# Mutations in a minibinder against Riesia 7,8-dihydroneopterin aldolase

The target is 7,8-dihydroneopterin aldolase from Riesia.

Target sequence: MKKLFIEKLSVFTKVGVYDWEKKIKQRLLIDVQIFQKVHQTLFQNKSDCYLDYTIVSETIVDYLEKNSFKLIEDVAREVLDILSDQFLCSWIKITVFKPNAIPRAKVVGVSIERSLKD

Starting binder sequence: SQLAELERLLDLLVAAVENEDTGRMHERIDQLNRHISEMFRGDAAVRKWARETLGVIRKVKSDKDRKAIARLFAAHRLTIGREFHAAQEAAANN

A model of the two together, with the target as the first chain:
């Protein structure tokens, strides 16, 4: 079992439901955790078993920077869907943080996880 | 200090926007662009984000929207400033 993680990946994206929020980008922080079962007898194509944290990071940043979202829940779900479709993983967890969203809180966030047994 | 000057300029920008003082607003935006460019020389993403957001503040026609965007931009100083302050403390301790 192999775990890849990325902590607090900084991305600027459009998020929010108000008209003025659609005119600017806001900073989000993304935590990624991916578990992958490594099986030696299945290593006929090494690219299918290899998790590259640079490619994972670039995939997230490129997608989020060119798209617009209403809720941070939507950001988390779409990131999880993209990574689960492009990479072989047995389990994936995405946490999205929105700093300064509430004056009395340092950060608010949402976390989703999905088991992908096949 | 660079953090104290950043916080001062952000407060002045918000005040100019709240008072609908267009001349002061443009002046504060110019000062912020220069200061952020120097303070965050090592972080192109923060510099690009700041320039683009300050540009929107300058161009948006709705005073309500301008105030909301300026307040959001100023609120990010707590996150950005904290990261910069932590880096300065690490360097001073070496």
């Amino acid at each position: 079992m192999k775990k890849l993680f990325i902590e607090k990946l900084s991305v600027f994206t459009k998020v929010g439901v108000y008209d003025w929020e659609k005119k600017i980008k806001q900073r989000l922080l993304i935590d990624v955790q991916i578990f992958q079962k490594v099986h030696q007898t299945l290593f006929q194509n090494k690219s299918d078993c290899y998790l590259d944290y640079t490619i994972v990071s670039e995939t997230i940043v490129d997608y989020l920077e060119k798209n617009s979202f209403k809720l941070i829940e939507d950001v988390a779900r779409e990131v999880l869907d993209i990574l689960s479709d492009q990479f072989l993983c047995s389990w994936i967890k995405i946490t999205v943080f929105k700093p300064n969203a509430i004056p009395r809180a340092k950060v608010v966030g949402v976390s989703i996880e999905r088991s992908l047994k096949d | 200090s660079q953090l104290a000057e950043l916080e001062r300029l952000l407060d002045l920008l918000v005040a100019a926007v709240e008072n609908e003082d267009t001349g002061r607003m443009h002046e504060r935006i110019d000062q912020l662009n220069r200061h952020i460019s120097e303070m965050f020389r090592g972080d192109a993403a923060v510099r690009k984000w700041a320039r683009e957001t300050l540009g929107v503040i300058r161009k948006v026609k709705s005073d309500k929207d301008r105030k909301a965007i300026a307040r959001l931009f100023a609120a990010h100083r707590l996150t950005i400033g904290r990261e910069f302050h932590a880096a300065q403390e690490a360097a001073a301790n070496n």

All structures are predicted, and all effects on binding are computed from them rather than measured.

## Trial 1: Val60Asp

With Val60Asp, in a binder loop, the modelled interface improves. Valine only grazes target Lys23, whereas aspartate lies against it and forms a salt bridge. Binder Ile69 also gains contact with this lysine. The new charge pair probably accounts for the gain, and the mutation enters the parent sequence.

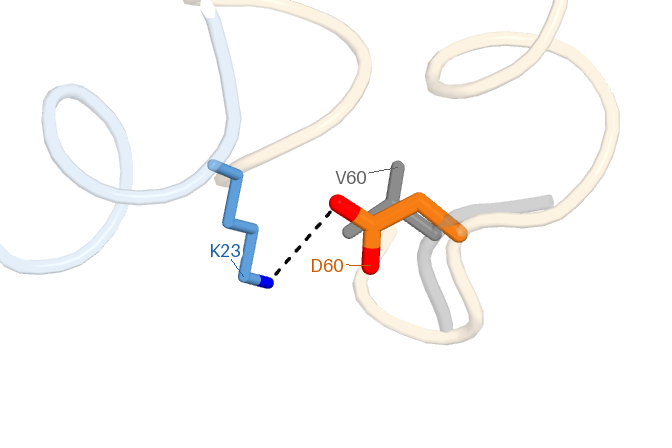
Val60Asp beside target Lys23, with the old side chain in gray, the new one in orange and the target in blue. These views use one predicted model apiece and draw its polar contacts as dashes; some don't hold up in repeat predictions, and the text doesn't count them.

## Trial 2: His76Gln

His76Gln, in binder helix 4, is superior by the score. Histidine contacts target Arg27; glutamine keeps that contact, reaches target Gln26 and hydrogen-bonds to the Arg27 backbone. The flexible amide seems to suit this polar strand, outweighing a lost contact between binder Leu72 and target Ile24. The mutation is retained.

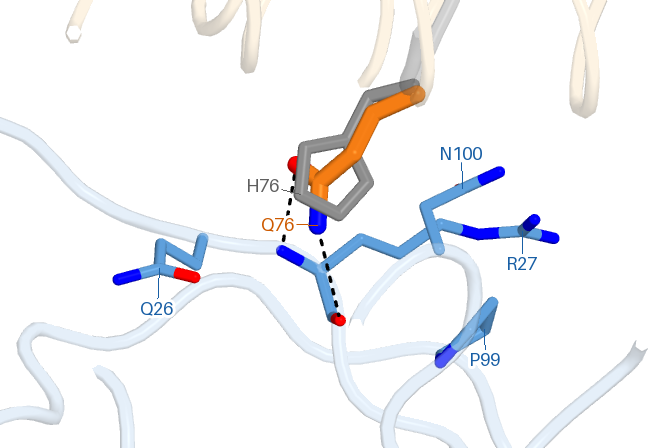
His76Gln with target Gln26, Arg27, Pro99 and Asn100.

## Trial 3: Asp65Thr

After Asp65Thr in helix 4, the modelled interface deteriorates. Threonine still rests against target Trp20 but, being neutral, cannot replace the aspartate's salt bridge to target Lys23, the likely cause of the decline. Binder Ile69 also loses Lys23, and binder Thr79 its hydrogen bond to target Asn100. Aspartate stays.

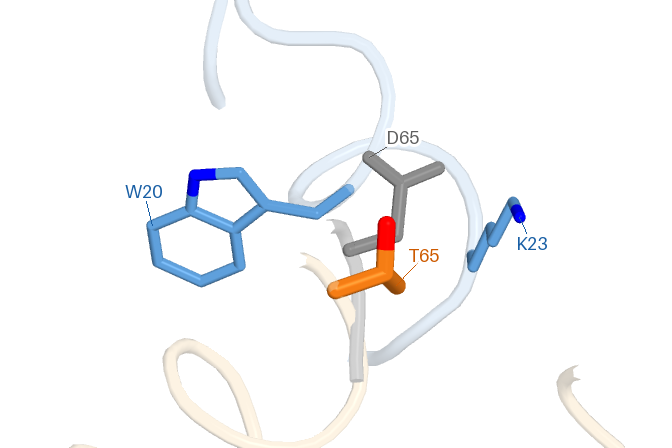
Asp65Thr with target Trp20 and Lys23.

## Trial 4: Val56Asn and Ile80Leu

Val56Asn in helix 3, combined with Ile80Leu in helix 4, is far inferior by the score. Asparagine preserves valine's contact with target Ile24 and adds a hydrogen bond to the backbone of target Lys23. Leucine, however, gives up isoleucine's packing against target Phe12 and Arg27, only brushing the latter. Binder Gln76 also loses its hold on Arg27, although other helix 4 residues gain contacts. Either a polar group beside Ile24 or poorer shape matching at position 80 could be responsible. Neither mutation is kept.

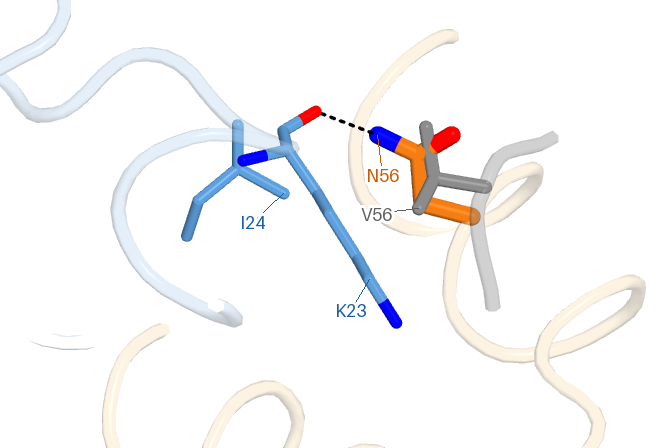
Val56Asn with target Lys23 and Ile24.

## Trial 5: Thr53Asn and Glu83Ile

When Thr53Asn in helix 3 accompanies Glu83Ile in helix 4, the modelled interface deteriorates sharply. In the parent sequence, Thr53 lightly contacts target Ile24 and Lys25, and Glu83 forms a salt bridge with target Arg27. The mutant cannot be placed reliably on the target, so its contacts are unknown. Removing the charge is a plausible cause, but the two effects cannot be separated. Both mutations are discarded.

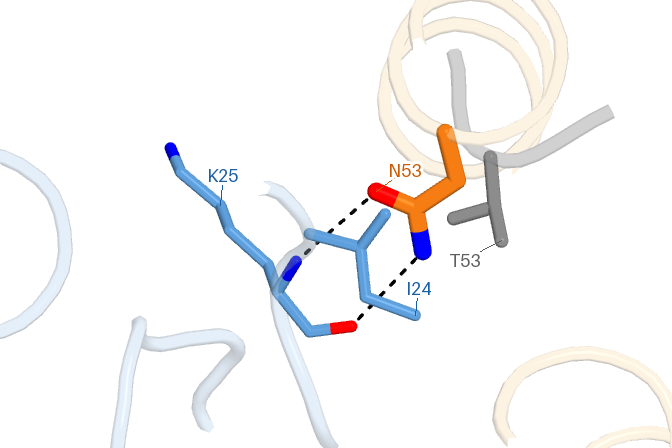
Thr53Asn with target Ile24 and Lys25.

## Trial 6: Leu72Ala

Leu72Ala, in helix 4, improves the modelled interface. Leucine contacts target Trp20 and Gln26, while alanine reaches only Trp20. Binder Gln76 now hydrogen-bonds to Gln26 and meets target Asn100, relinquishing target Arg27. The smaller side chain may leave room for the two glutamines to pair. Ala72 joins the parent sequence.

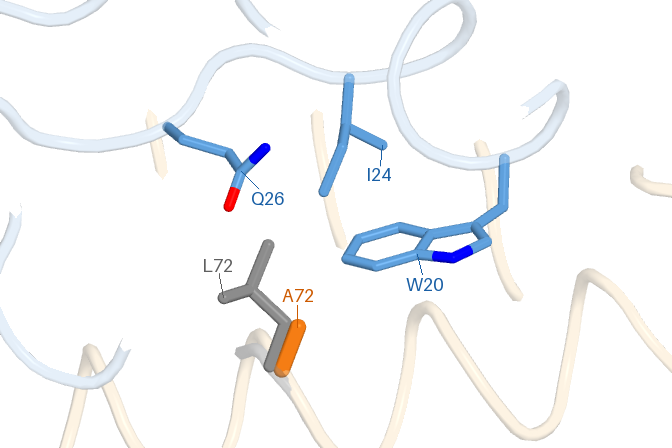
Leu72Ala with target Trp20, Ile24 and Gln26.

## Trial 7: Asp63Leu and Ala68Pro

The helix 4 pair Asp63Leu and Ala68Pro is inferior by the score. Position 63 has no persistent target contact in either form, and proline meets target Trp20 as alanine does. The binder nevertheless shifts: its Asp60 loses packing against target Lys23, and its Gln76 leaves target Gln26 and Asn100. New hydrogen bonds to the target backbone at Arg27 and Lys106 do not compensate. Proline may distort the helix, though it is not tested alone. The pair is dropped.

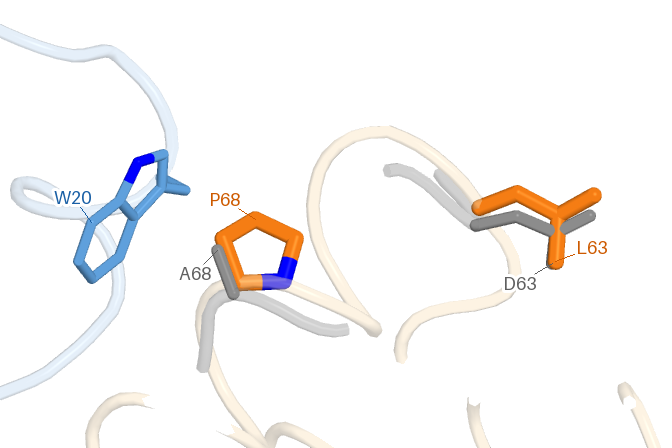
Ala68Pro and Asp63Leu with target Trp20.

## Trial 8: Lys48Arg

With Lys48Arg in helix 3, the modelled interface deteriorates. Lysine makes no lasting contact with the target, and arginine only skims target Glu65. These contacts do not explain the decline. The parent sequence keeps lysine.

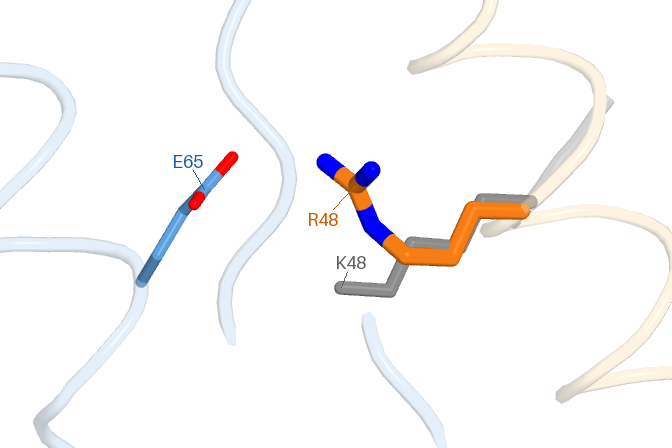
Lys48Arg with target Glu65.

## Trial 9: Asp65Val and Thr79Gln

Together, Asp65Val and Thr79Gln in helix 4 are markedly inferior by the score. Valine contacts target Trp20 and Lys23 but forfeits the salt bridge. Glutamine exchanges threonine's hydrogen bond to target Asn100 for glancing contacts with target Arg27, Pro99 and Asn100. Binder Asp60 and Ile69 also lose packing against Lys23, as does binder Ala75 against Asn100. Weakening two polar anchors at once may explain the size of the decline. Both mutations are rejected.

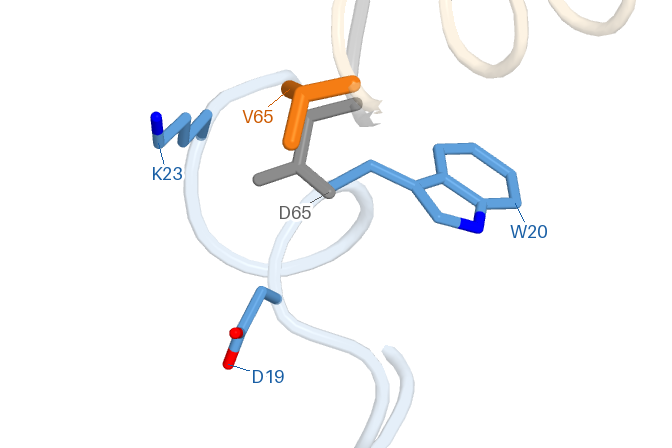
Asp65Val with target Asp19, Trp20 and Lys23.

## Trial 10: Ile69Val and Ala72Met

On introducing Ile69Val and Ala72Met into helix 4, the modelled interface deteriorates. Valine keeps target Trp20 and Ile24 but no longer reaches Lys23. Methionine extends beyond Trp20 to target Ile24 and Gln26, while binder Thr53 loses Ile24 and binder Gln76 its hydrogen bond to Gln26. As with leucine, bulk at position 72 may obstruct that bond, although the shorter residue at 69 could also contribute. Neither is carried forward.

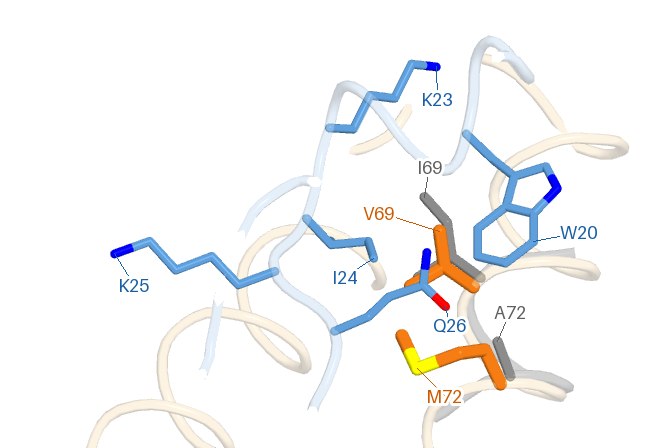
Ile69Val and Ala72Met with target Trp20, Lys23, Ile24, Lys25 and Gln26.

## Trial 11: Phe84His

Phe84His, in helix 4, leaves the modelled interface essentially unchanged. Neither ring engages the target consistently, which fits the neutral result. The parent sequence stands.

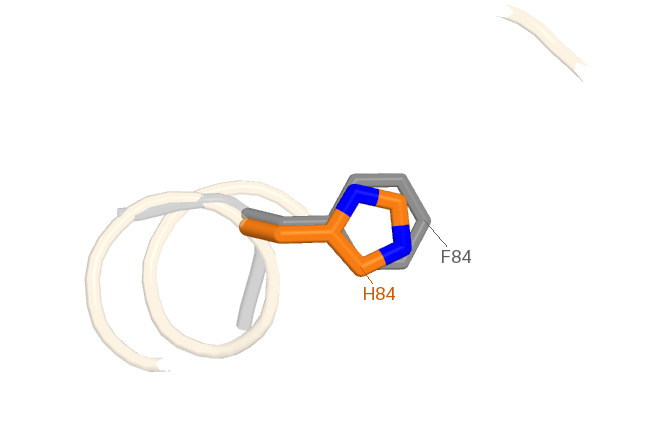
Phe84His, with no target residue near enough to be drawn.

## Trial 12: Gln76Arg and Glu83Asp

With Gln76Arg and Glu83Asp in helix 4, the modelled interface deteriorates greatly. Arginine loses glutamine's hydrogen bond to target Gln26 and instead bonds through its own backbone to target Asn100. Aspartate retains glutamate's charge but loses the salt bridge to target Arg27, presumably because it is too short. Binder Val46 and Ile80 also disengage from target Phe12, and binder Ala75 from Asn100. Either mutation could drive the loss, and both are discarded.

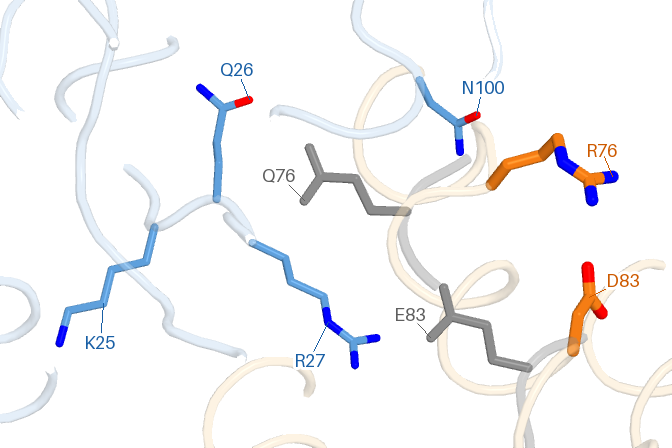
Gln76Arg and Glu83Asp with target Lys25, Gln26, Arg27 and Asn100.

## Trial 13: Arg77Met and Phe84His

Arg77Met with Phe84His, both in helix 4, is superior by the score. Neither position contacts the target consistently before or after. Binder Gln76 regains its hydrogen bond to the backbone of target Arg27, while binder Val46 loosens from target Phe12. Because Phe84His alone is neutral, the gain probably depends on Arg77Met, perhaps through an indirect effect on neighboring Gln76. Both mutations enter the parent sequence.

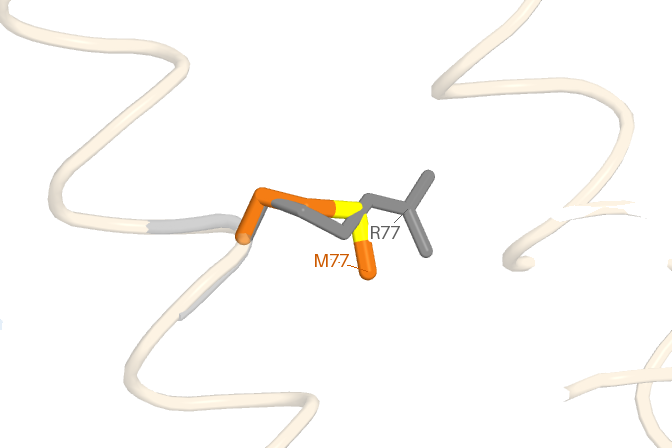
Arg77Met, with no target residue close enough to appear.

## Trial 14: Asp65Glu

Asp65Glu, in helix 4, is about level with the parent sequence by the score. Glutamate preserves the contact with target Trp20 and the salt bridge to target Lys23. It also lies against that lysine, while binder Asp60 and Ile69 cease to. Given the threonine and valine results, charge appears to matter more than length here. The mutation is not adopted.

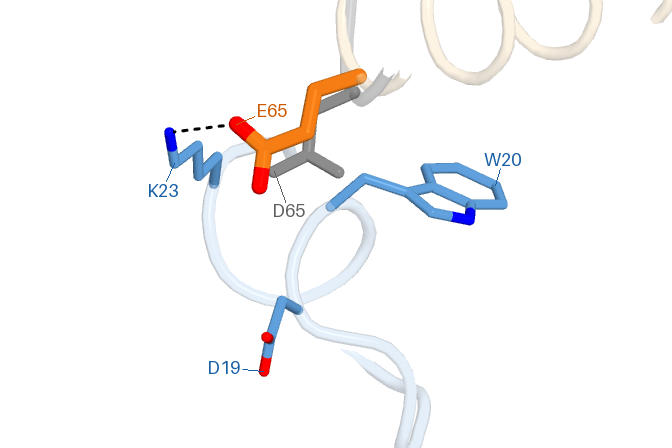
Asp65Glu with target Asp19, Trp20 and Lys23.

## Trial 15: Ile69Phe

Ile69Phe, in helix 4, is inferior by the score. Phenylalanine contacts target Trp20, Lys23 and Ile24, just as isoleucine does, but nearby interactions suffer. Binder Asp60 and Asp65 lose packing against Lys23 and Trp20, respectively, and binder Gln76 loses its hydrogen bond to target Gln26. The larger ring probably crowds this patch, and isoleucine remains.

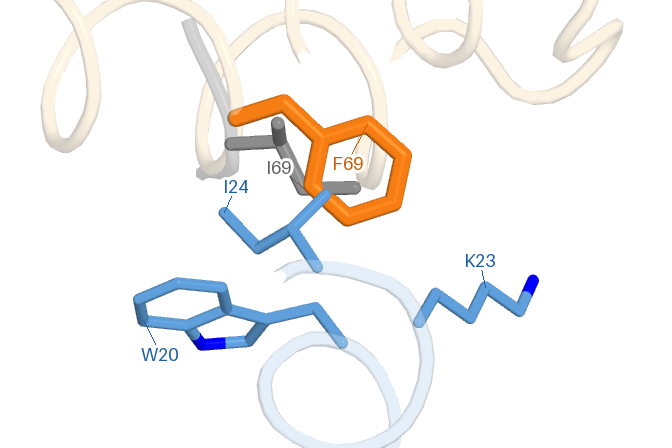
Ile69Phe with target Trp20, Lys23 and Ile24.

## Trial 16: Val46Ile

After Val46Ile in helix 3, the modelled interface is much the same. Both side chains make only marginal contact with target Phe12, so the extra carbon appears to add little. Valine is kept.

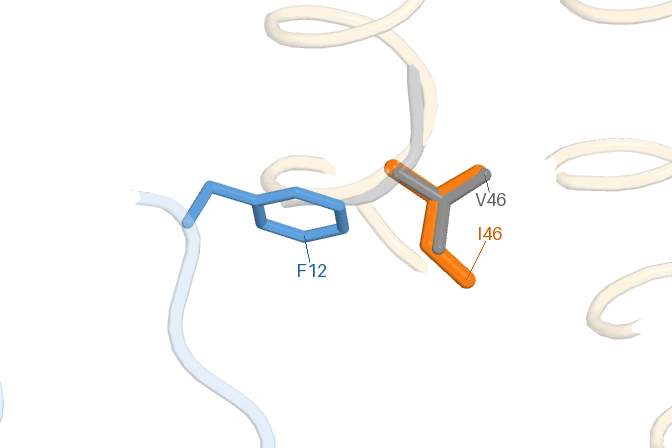
Val46Ile with target Phe12.

## Final design and interface preferences

The best design, from trial 13, carries Val60Asp, Leu72Ala, His76Gln, Arg77Met and Phe84His. It is far superior to the starting binder by the score, and its interface is predicted with confidence.

Final binder sequence: SQLAELERLLDLLVAAVENEDTGRMHERIDQLNRHISEMFRGDAAVRKWARETLGVIRKDKSDKDRKAIARAFAAQMLTIGREHHAAQEAAANN

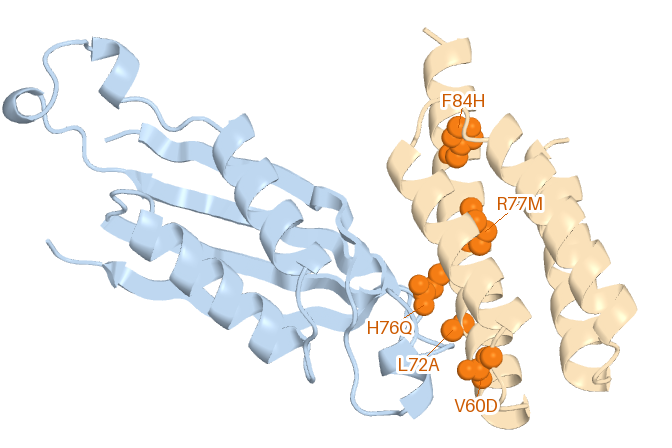
The final complex, with the target in pale blue, the binder in pale orange and side chains that differ from the start as orange spheres.

The predictions favor a hydrophobic center bordered by polar anchors. Binder Ala68, Ile69 and Ala72 cover target Trp20, while binder Thr53, Val56 and Ile69 surround target Ile24. Binder Ile80 and Trp49 meet target Phe12, and Trp49, which is never varied, also hydrogen-bonds to the backbone of target Lys25. Isoleucine fares best at 69, and a small side chain at 72.

At the edges, the models prefer acidic residues at binder positions 60 and 65 for target Lys23, and glutamine at 76 for target Gln26 and the Arg27 backbone. Paired mutations also suggest keeping binder Glu83 for target Arg27 and binder Thr79 for target Asn100.

The predictions disfavor a neutral residue at binder position 65, phenylalanine at 69 and, for unclear reasons, arginine at 48. Bulk at 72 also appears costly. With less certainty, since each appears only in a pair, they argue against proline at 68, asparagine at 53 or 56, arginine at 76, leucine at 80, and a shorter or uncharged side chain at 83.